Mutating an antibody Fv against ribosomal protein uL18

The starting design was an antibody Fv modelled against one helix and the neighbouring loops of large ribosomal subunit protein uL18 from Bacteroides fragilis. Nobody measured binding here; every structure and outcome came from prediction.

Target: MTTKIERRIKIKYRVRNKVSGTAARPRMSVFRSNKQIYVQIIDDLSGKTLAAASSLGMTEKLPKKEVAAKVGEIIAKKAQEAGITTVVFDRNGYLYHGRVKEVADAARNGGLKF

Starting design: VH: QVQLQESGPGLVKPSETLSLTCTVSGFSVDDGYWHWVRQAPGKGLEWLGVIYVNLRTKYNTPFTSRLTISVDTSKNQFSLKLSSVTAADTAVYYCARSDVMGIEHWGQGTLVTVSS VL: EIVLTQSPDFQSVTPKEKVTITCRASQSVSFFLHWYQQKPDQSPKLLIKHASTLASGIPSRFSGSGSGTDFTLTINSLEAEDAATYYCQQDKSTTYTFGQGTKLEIK

The two are predicted to dock like this:
Amino acid sequence: MTTKIERRIKIKYRVRNKVSGTAARPRMSVFRSNKQIYVQIIDDLSGKTLAAASSLGMTEKLPKKEVAAKVGEIIAKKAQEAGITTVVFDRNGYLYHGRVKEVADAARNGGLKF
Amino acid sequence: QVQLQESGPGLVKPSETLSLTCTVSGFSVDDGYWHWVRQAPGKGLEWLGVIYVNLRTKYNTPFTSRLTISVDTSKNQFSLKLSSVTAADTAVYYCARSDVMGIEHWGQGTLVTVSS
Amino acid sequence: EIVLTQSPDFQSVTPKEKVTITCRASQSVSFFLHWYQQKPDQSPKLLIKHASTLASGIPSRFSGSGSGTDFTLTINSLEAEDAATYYCQQDKSTTYTFGQGTKLEIK
């Protein structure tokens, strides 16, 4: 019990230490649930969210991967409007696969570098 | 509840500067993207420009030399200055807010007449 | 500059009928197109965001479709209160543009 919990805490701590955003290179964080996907671009030094996008309110019946791609395109556009070109991608412990990968691919195609 | 209210002179002389203020309640002016849009009498909507959270601005091309949008955080307001006005600048001016998609919140608009 | 051209400019319609309004972009805007309703002497009101997503509080008789350059706003069963001018607007470009507007009147 204790060893497994300690390993999880160390993994989370190590990931957090590697992924921290600044104004010049903010952190793009992805969160997903069964129904929704959310993306934020965060300046961790100031604590400000610089841009955000989500699937909330999208009523069109599309495959979840296509919805994720739309969210990725939206966040890339919002980032460009805010003058953000380079981010540090934080997959928030999710595997780089499925909807998380679709967000990332669409954001890169939209001009974000990471 | 978000409310936006335009204020400023309703009459401006040609060649002078049109100056308007939008007072924001229900949101911090640090939260969202803040727009000015105008509508000449009987005409369509014309986007003038936006100021972002990081205080960067983007202006519609015809206005880049005459338009300034700025924020006063202490008063929770943002402002429009349009220099060297002519009769063509007579319009209803709207302040508005967007955050993710589309322009969701609009002021009620204020008519500004440019008359010699 | 991305030019948005709406059709028709004006339409006189009977209550309960289905109404369609189109918006054509001069170049692709992907799904970054929004629809607004403006009643006389009122501010614009967001109806549809990102081509097809209904804004909060908007009746389900309104719907939107399209992507790229061709977009449609549909009112499935027109009500008298829907008499207004309708605008499309794109934010694909950092320079936002509106269509010229479509005025709907009740016969």

Numbering is sequential along each chain, and antibody residues are marked VH or VL. VL Phe31, Phe32 and His50 together covered target Lys70, Glu73, Ile74 and Lys77. Along that helix, VL Ser30 hydrogen-bonded to target Glu73, the VL Asp91 backbone to Lys77, and VL Tyr96 to Glu81. VL Ser52 and Thr53 met the target's Gly57 to Glu60 loop. VH Tyr52, Asn54 and Arg56 gathered around target Glu81 to Gly83, while the VH Val100 backbone bonded to target Lys78.

1. VH R56I with VL F32K sharply decreased predicted affinity. VH Arg56 had rested on target Gly83, and VL Phe32 on target Glu73, Ile74 and Lys77. The variant could not be placed reliably. Replacing a ring with a positive charge beside a target lysine was a plausible problem, but the two mutations were not separated.

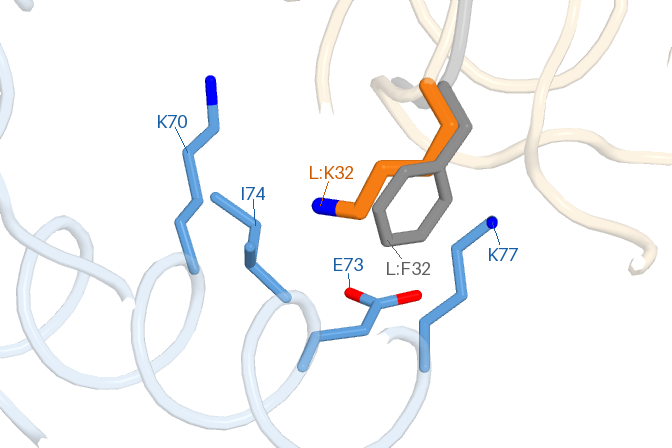
VL F32K laid onto the earlier pose, with the old side chain gray, the new one orange, and target Lys70, Glu73, Ile74 and Lys77 blue. These views use one predicted model apiece and draw its polar contacts as dashes; only those that persist from model to model count as bonds in the text.

2. VH V100E increased predicted affinity and became the baseline. Valine had made a backbone hydrogen bond to target Lys78, whereas glutamate lay against Ala52 on a target strand. VL Asp91 also gained a salt bridge to target Lys77, while VL Thr53 lost its packing against target Met58. The benefit may have come partly from the interface resettling.

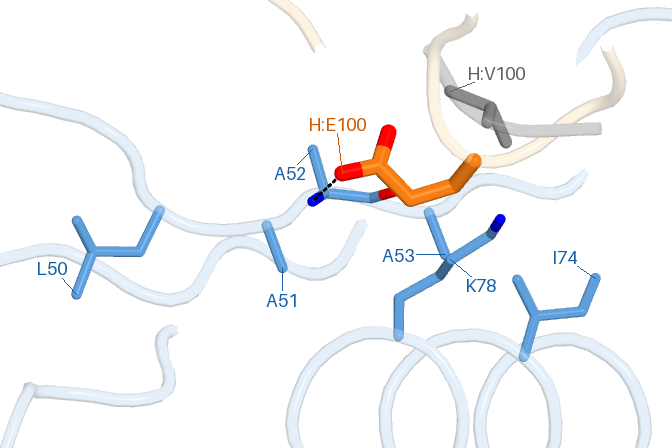
VH V100E with target Leu50 to Ala53, Ile74 and Lys78.

3. Combining VH Y52F and VL D91Y caused a large decrease in predicted affinity. VH Tyr52 had hydrogen-bonded to target Glu81, and VL Asp91 had formed salt bridges with target Lys77 and Lys78. No dependable pose emerged. Exchanging that well-matched acid for a bulky ring looked costly, although this round alone could not assign blame.

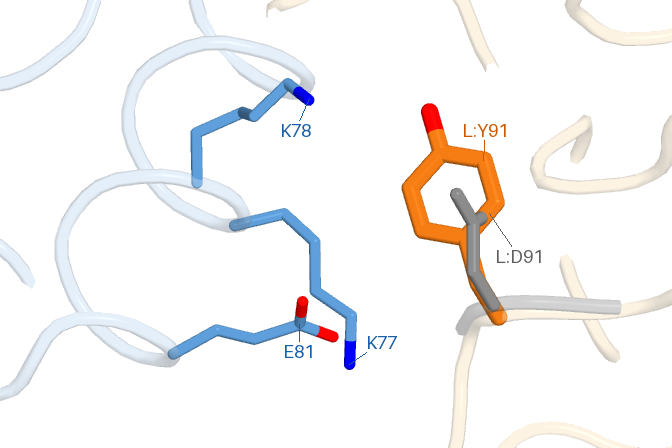
VL D91Y with target Lys77, Lys78 and Glu81.

4. With VL S30Y and F31I, predicted affinity fell steeply. VL Ser30 had hydrogen-bonded to target Glu73, and VL Phe31 had covered target Lys70, Glu73 and Ile74. The new arrangement was too uncertain to read. Tyrosine may have been too large for serine's place, or branched isoleucine a poor substitute for a flat ring.

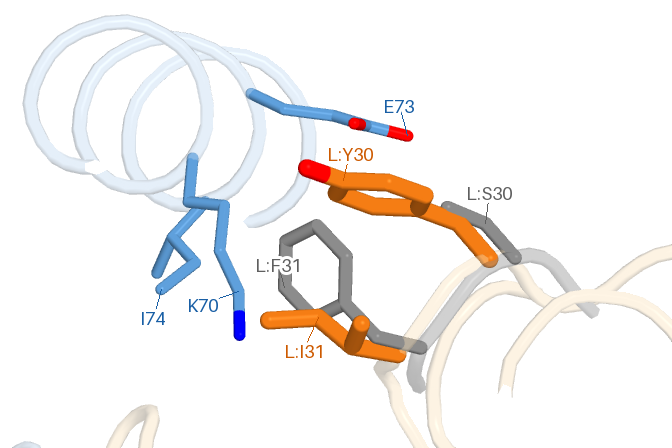
VL S30Y and F31I laid onto the earlier pose, beside target Lys70, Glu73 and Ile74.

5. VL Y96A left predicted affinity about the same and was not kept. Alanine gave up the tyrosine's hydrogen bond and packing with target Glu81, but VH Tyr33 took up both. VH Glu100 gained a salt bridge to target Lys78, while VH Asp30 lost one to target Lys48. These and other exchanges apparently balanced out.

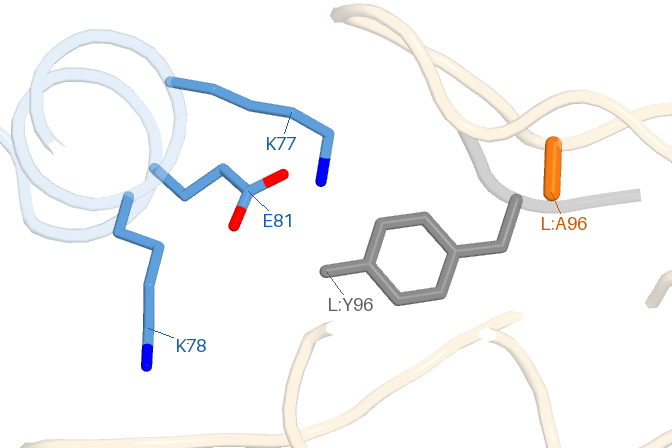
VL Y96A with target Lys77, Lys78 and Glu81.

6. VH N54M alone greatly decreased predicted affinity. Asparagine had hydrogen-bonded to the backbone of target Ala82 at the helix end, and the methionine variant had no trustworthy pose. A short polar side chain probably suited this spot, since methionine is longer and cannot donate such a bond.

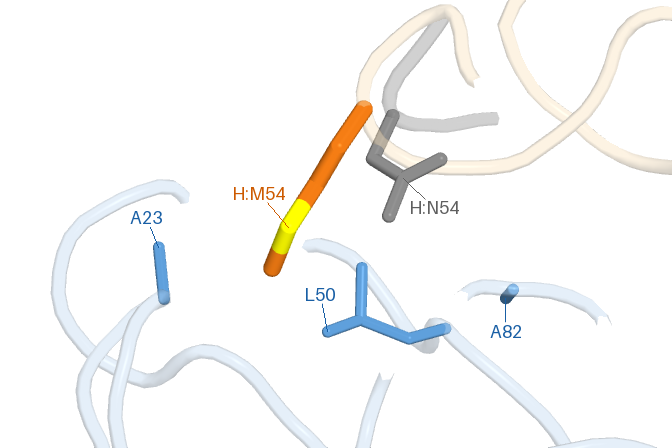
VH N54M laid onto the earlier pose, near target Ala23, Leu50 and Ala82.

7. VH S98E plus VL T53S brought a large increase in predicted affinity, and both entered the baseline. VH Ser98 had made no consistent contact, whereas glutamate formed a salt bridge to target Lys78, despite lying near target Glu81. VL Thr53 had only grazed target Gly57 to Thr59, whereas serine hydrogen-bonded to target Glu60. New hydrogen bonds involving backbone atoms also linked VH Tyr33 and Asp99 to target Lys78, and VH Tyr52 to target Glu81. Either mutation could have contributed.

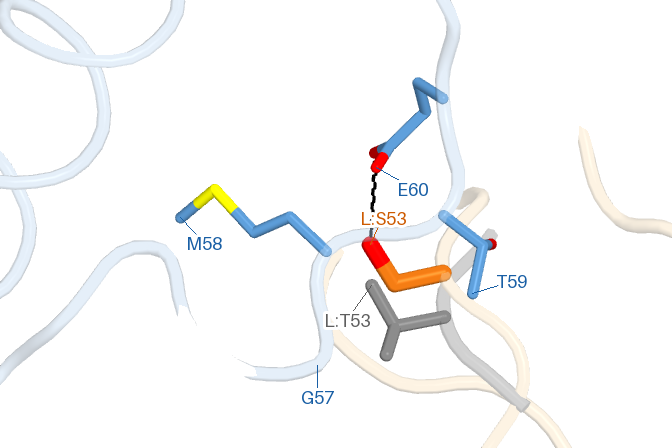
VL T53S beside target Gly57, Met58, Thr59 and Glu60.

8. After VL F31L and H50W, predicted affinity was far lower. Leucine still touched target Lys70, Glu73 and Ile74, and tryptophan kept histidine's contact with target Ile74 while adding Gly57 and Met58. The contacts did not explain the loss; touching more residues was no guarantee of a better fit.

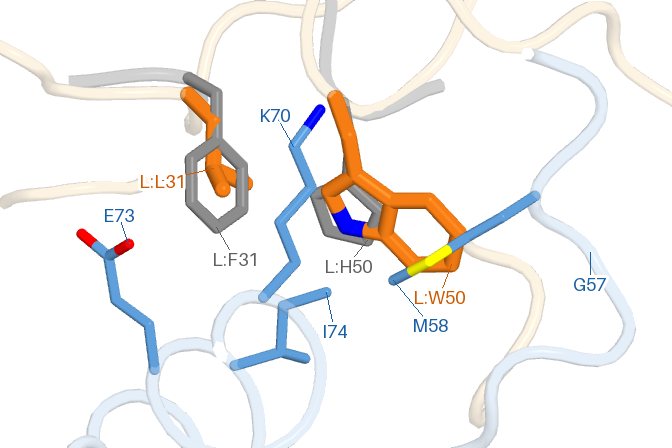
VL F31L and H50W with target Gly57, Met58, Lys70, Glu73 and Ile74.

9. VH Y52F by itself made little difference to predicted affinity, so the baseline stood. The ring stayed against target Glu81 and Ala82 without its hydrogen bond to the Glu81 backbone. VH Tyr33 and Arg56 also lost bonds to the target backbone, perhaps offset by VH Glu98 no longer sitting near target Glu81. This tolerance pointed to VL D91Y as the likelier problem in round 3, though the baseline had since changed.

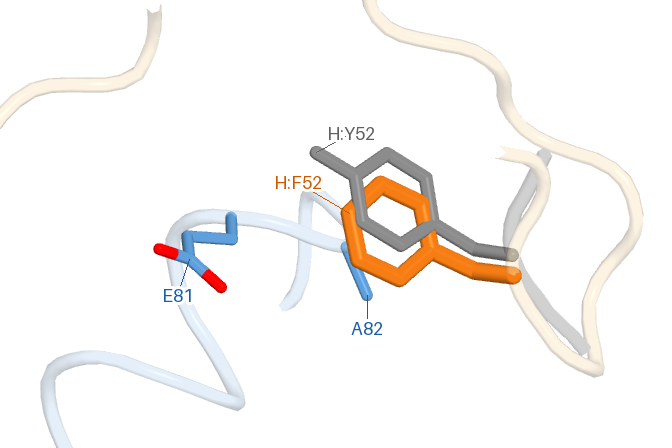
VH Y52F with target Glu81 and Ala82.

10. The reversal VL S53T decreased predicted affinity, and serine stayed. Threonine leaned on target Gly57 and Met58 instead of bonding to Glu60, and the backbone bond from VL Leu54 to target Thr59 disappeared. This isolated a contribution from the serine introduced in round 7. Threonine's extra methyl group probably hindered hydrogen bonding along the loop.

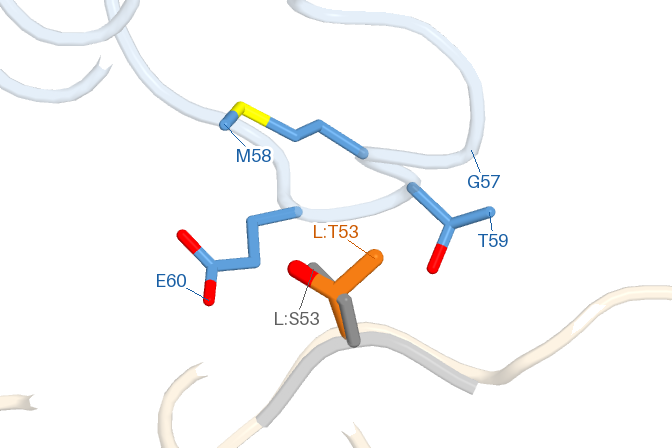
VL S53T beside target Gly57, Met58, Thr59 and Glu60.

11. Together, VH Y33K and VL F32L lowered predicted affinity. VH Tyr33 had bonded to the backbones of target Leu50 and Lys78; lysine instead paired with target Glu81 but approached the positive Lys77. VL Leu32 kept only target Lys77 from the patch phenylalanine had covered. The salt bridge from VH Asp30 to target Lys48 also went. The new charge pair apparently could not repay these losses, though neither mutation was tested alone.

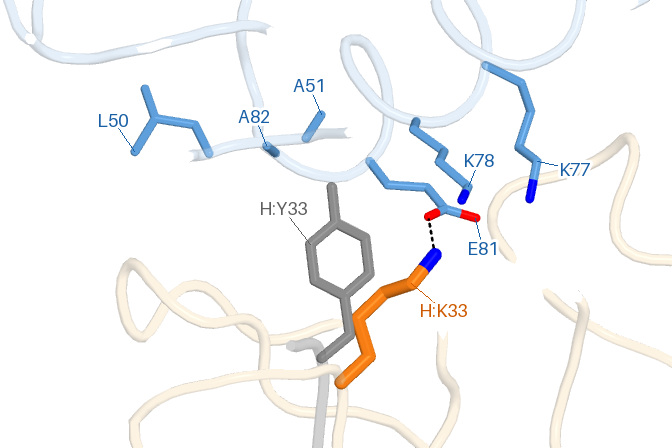
VH Y33K with target Leu50, Ala51, Lys77, Lys78, Glu81 and Ala82.

12. VH D99G raised predicted affinity and joined the baseline. The backbone hydrogen bond to target Lys78 survived removal of the side chain. Next door, VH Glu100 gained a bond to the backbone of target Ser54 and VH Met101 settled against target Met58, although VH Tyr33 lost its bond to target Leu50. Glycine's flexibility may have let CDR-H3 position those neighbours better.

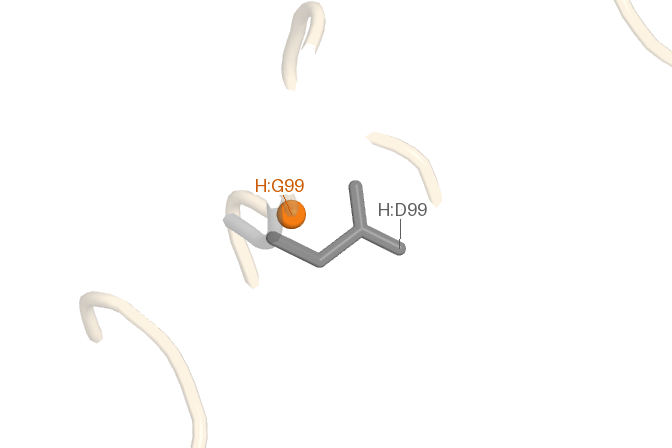
VH D99G, with no target residue near enough to be drawn.

13. The charge swap VH E98R decreased predicted affinity. Glutamate had paired with target Lys78 while sitting near Glu81. Arginine paired with target Glu81 and lay against Lys78, but came close to Lys77. Each therefore had both an attraction and a repulsion, and the adjacent target lysines probably tipped the balance toward the acid.

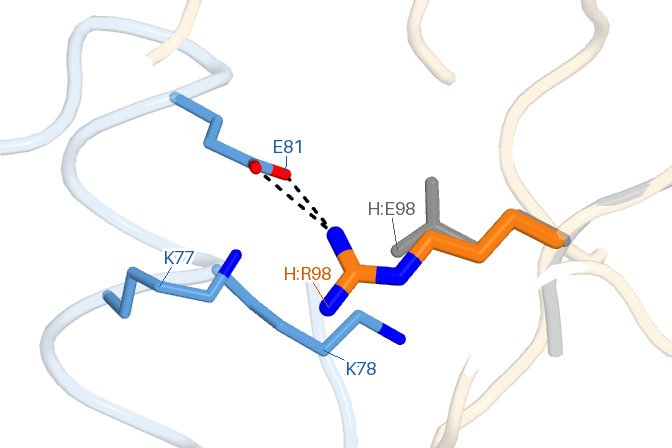
VH E98R with target Lys77, Lys78 and Glu81.

14. VH Y52F, tried on the newer baseline, left predicted affinity essentially unchanged and was not adopted. The hydrogen bond to the target Glu81 backbone vanished, while packing against target Glu81 and Ala82 persisted. Once again, the hydroxyl seemed dispensable.

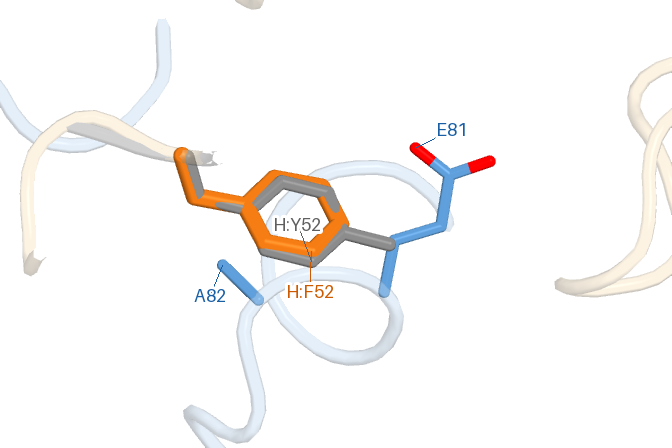
VH Y52F beside target Glu81 and Ala82.

15. With VL Y96R, predicted affinity held steady, and tyrosine was retained. A salt bridge replaced the hydrogen bond and packing with target Glu81, and VH Tyr33 gained contact with that residue. Arginine also sat near target Lys77, which may have cancelled any benefit. Alternatively, as alanine had suggested, little depended on this side chain.

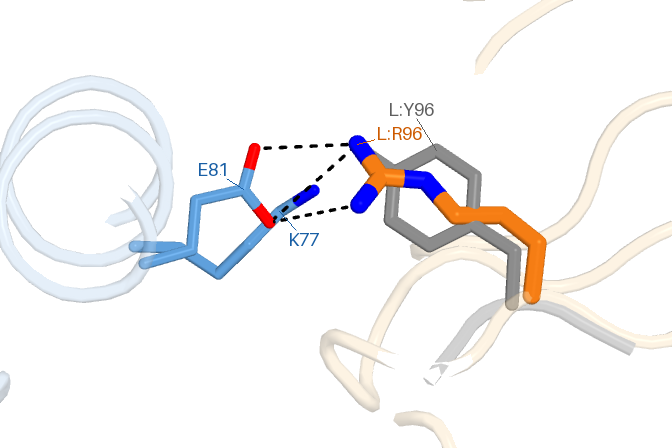
VL Y96R with target Lys77 and Glu81.

16. VL L54H produced no appreciable change in predicted affinity and was not carried forward. Histidine lost leucine's packing against target Thr59 but preserved the backbone hydrogen bond to it, suggesting that the main chain mattered more here.

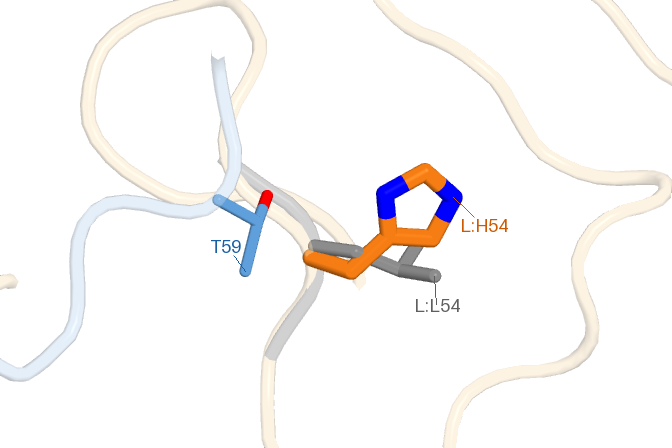
VL L54H with target Thr59.

The best design was the baseline from round 12, carrying VH S98E, D99G and V100E with VL T53S. Its predicted affinity was far above that of the start, and its interface was modelled with confidence.

Final design: VH: QVQLQESGPGLVKPSETLSLTCTVSGFSVDDGYWHWVRQAPGKGLEWLGVIYVNLRTKYNTPFTSRLTISVDTSKNQFSLKLSSVTAADTAVYYCAREGEMGIEHWGQGTLVTVSS VL: EIVLTQSPDFQSVTPKEKVTITCRASQSVSFFLHWYQQKPDQSPKLLIKHASSLASGIPSRFSGSGSGTDFTLTINSLEAEDAATYYCQQDKSTTYTFGQGTKLEIK

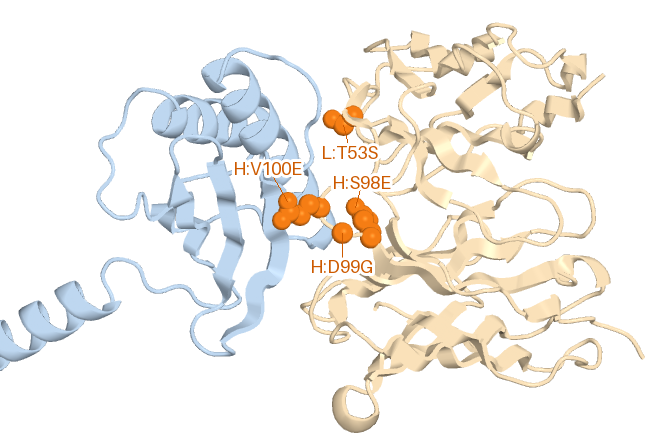
The whole final complex, with the target pale blue, the binder pale orange and the side chains that differ from the start as orange spheres.

Overall, the predictions favored acids facing target Lys77 and Lys78, supplied by VL Asp91 and VH Glu98. In CDR-H3 they preferred glycine at VH 99 and glutamate at VH 100, which reached the target strand at Ala52 to Ser54. Short hydrogen-bonding side chains suited two other spots: VH Asn54 at the backbone of target Ala82, and VL Ser53 at target Thr59 and Glu60. The predictions also supported keeping VL Ser30 and the rings of VL Phe31, Phe32 and His50 around target Glu73 and Ile74, although that evidence came only from paired mutations.

The changes to avoid were methionine at VH 54, even threonine's small extra bulk at VL 53, and probably a large ring at VL 91 or non-aromatic replacements for those phenylalanines. Positive side chains that paired with target Glu81 always ended up near target Lys77 too, and no such variant increased predicted affinity. The VH Tyr52 hydroxyl and the side chains at VL 54 and 96 offered the most room for variation.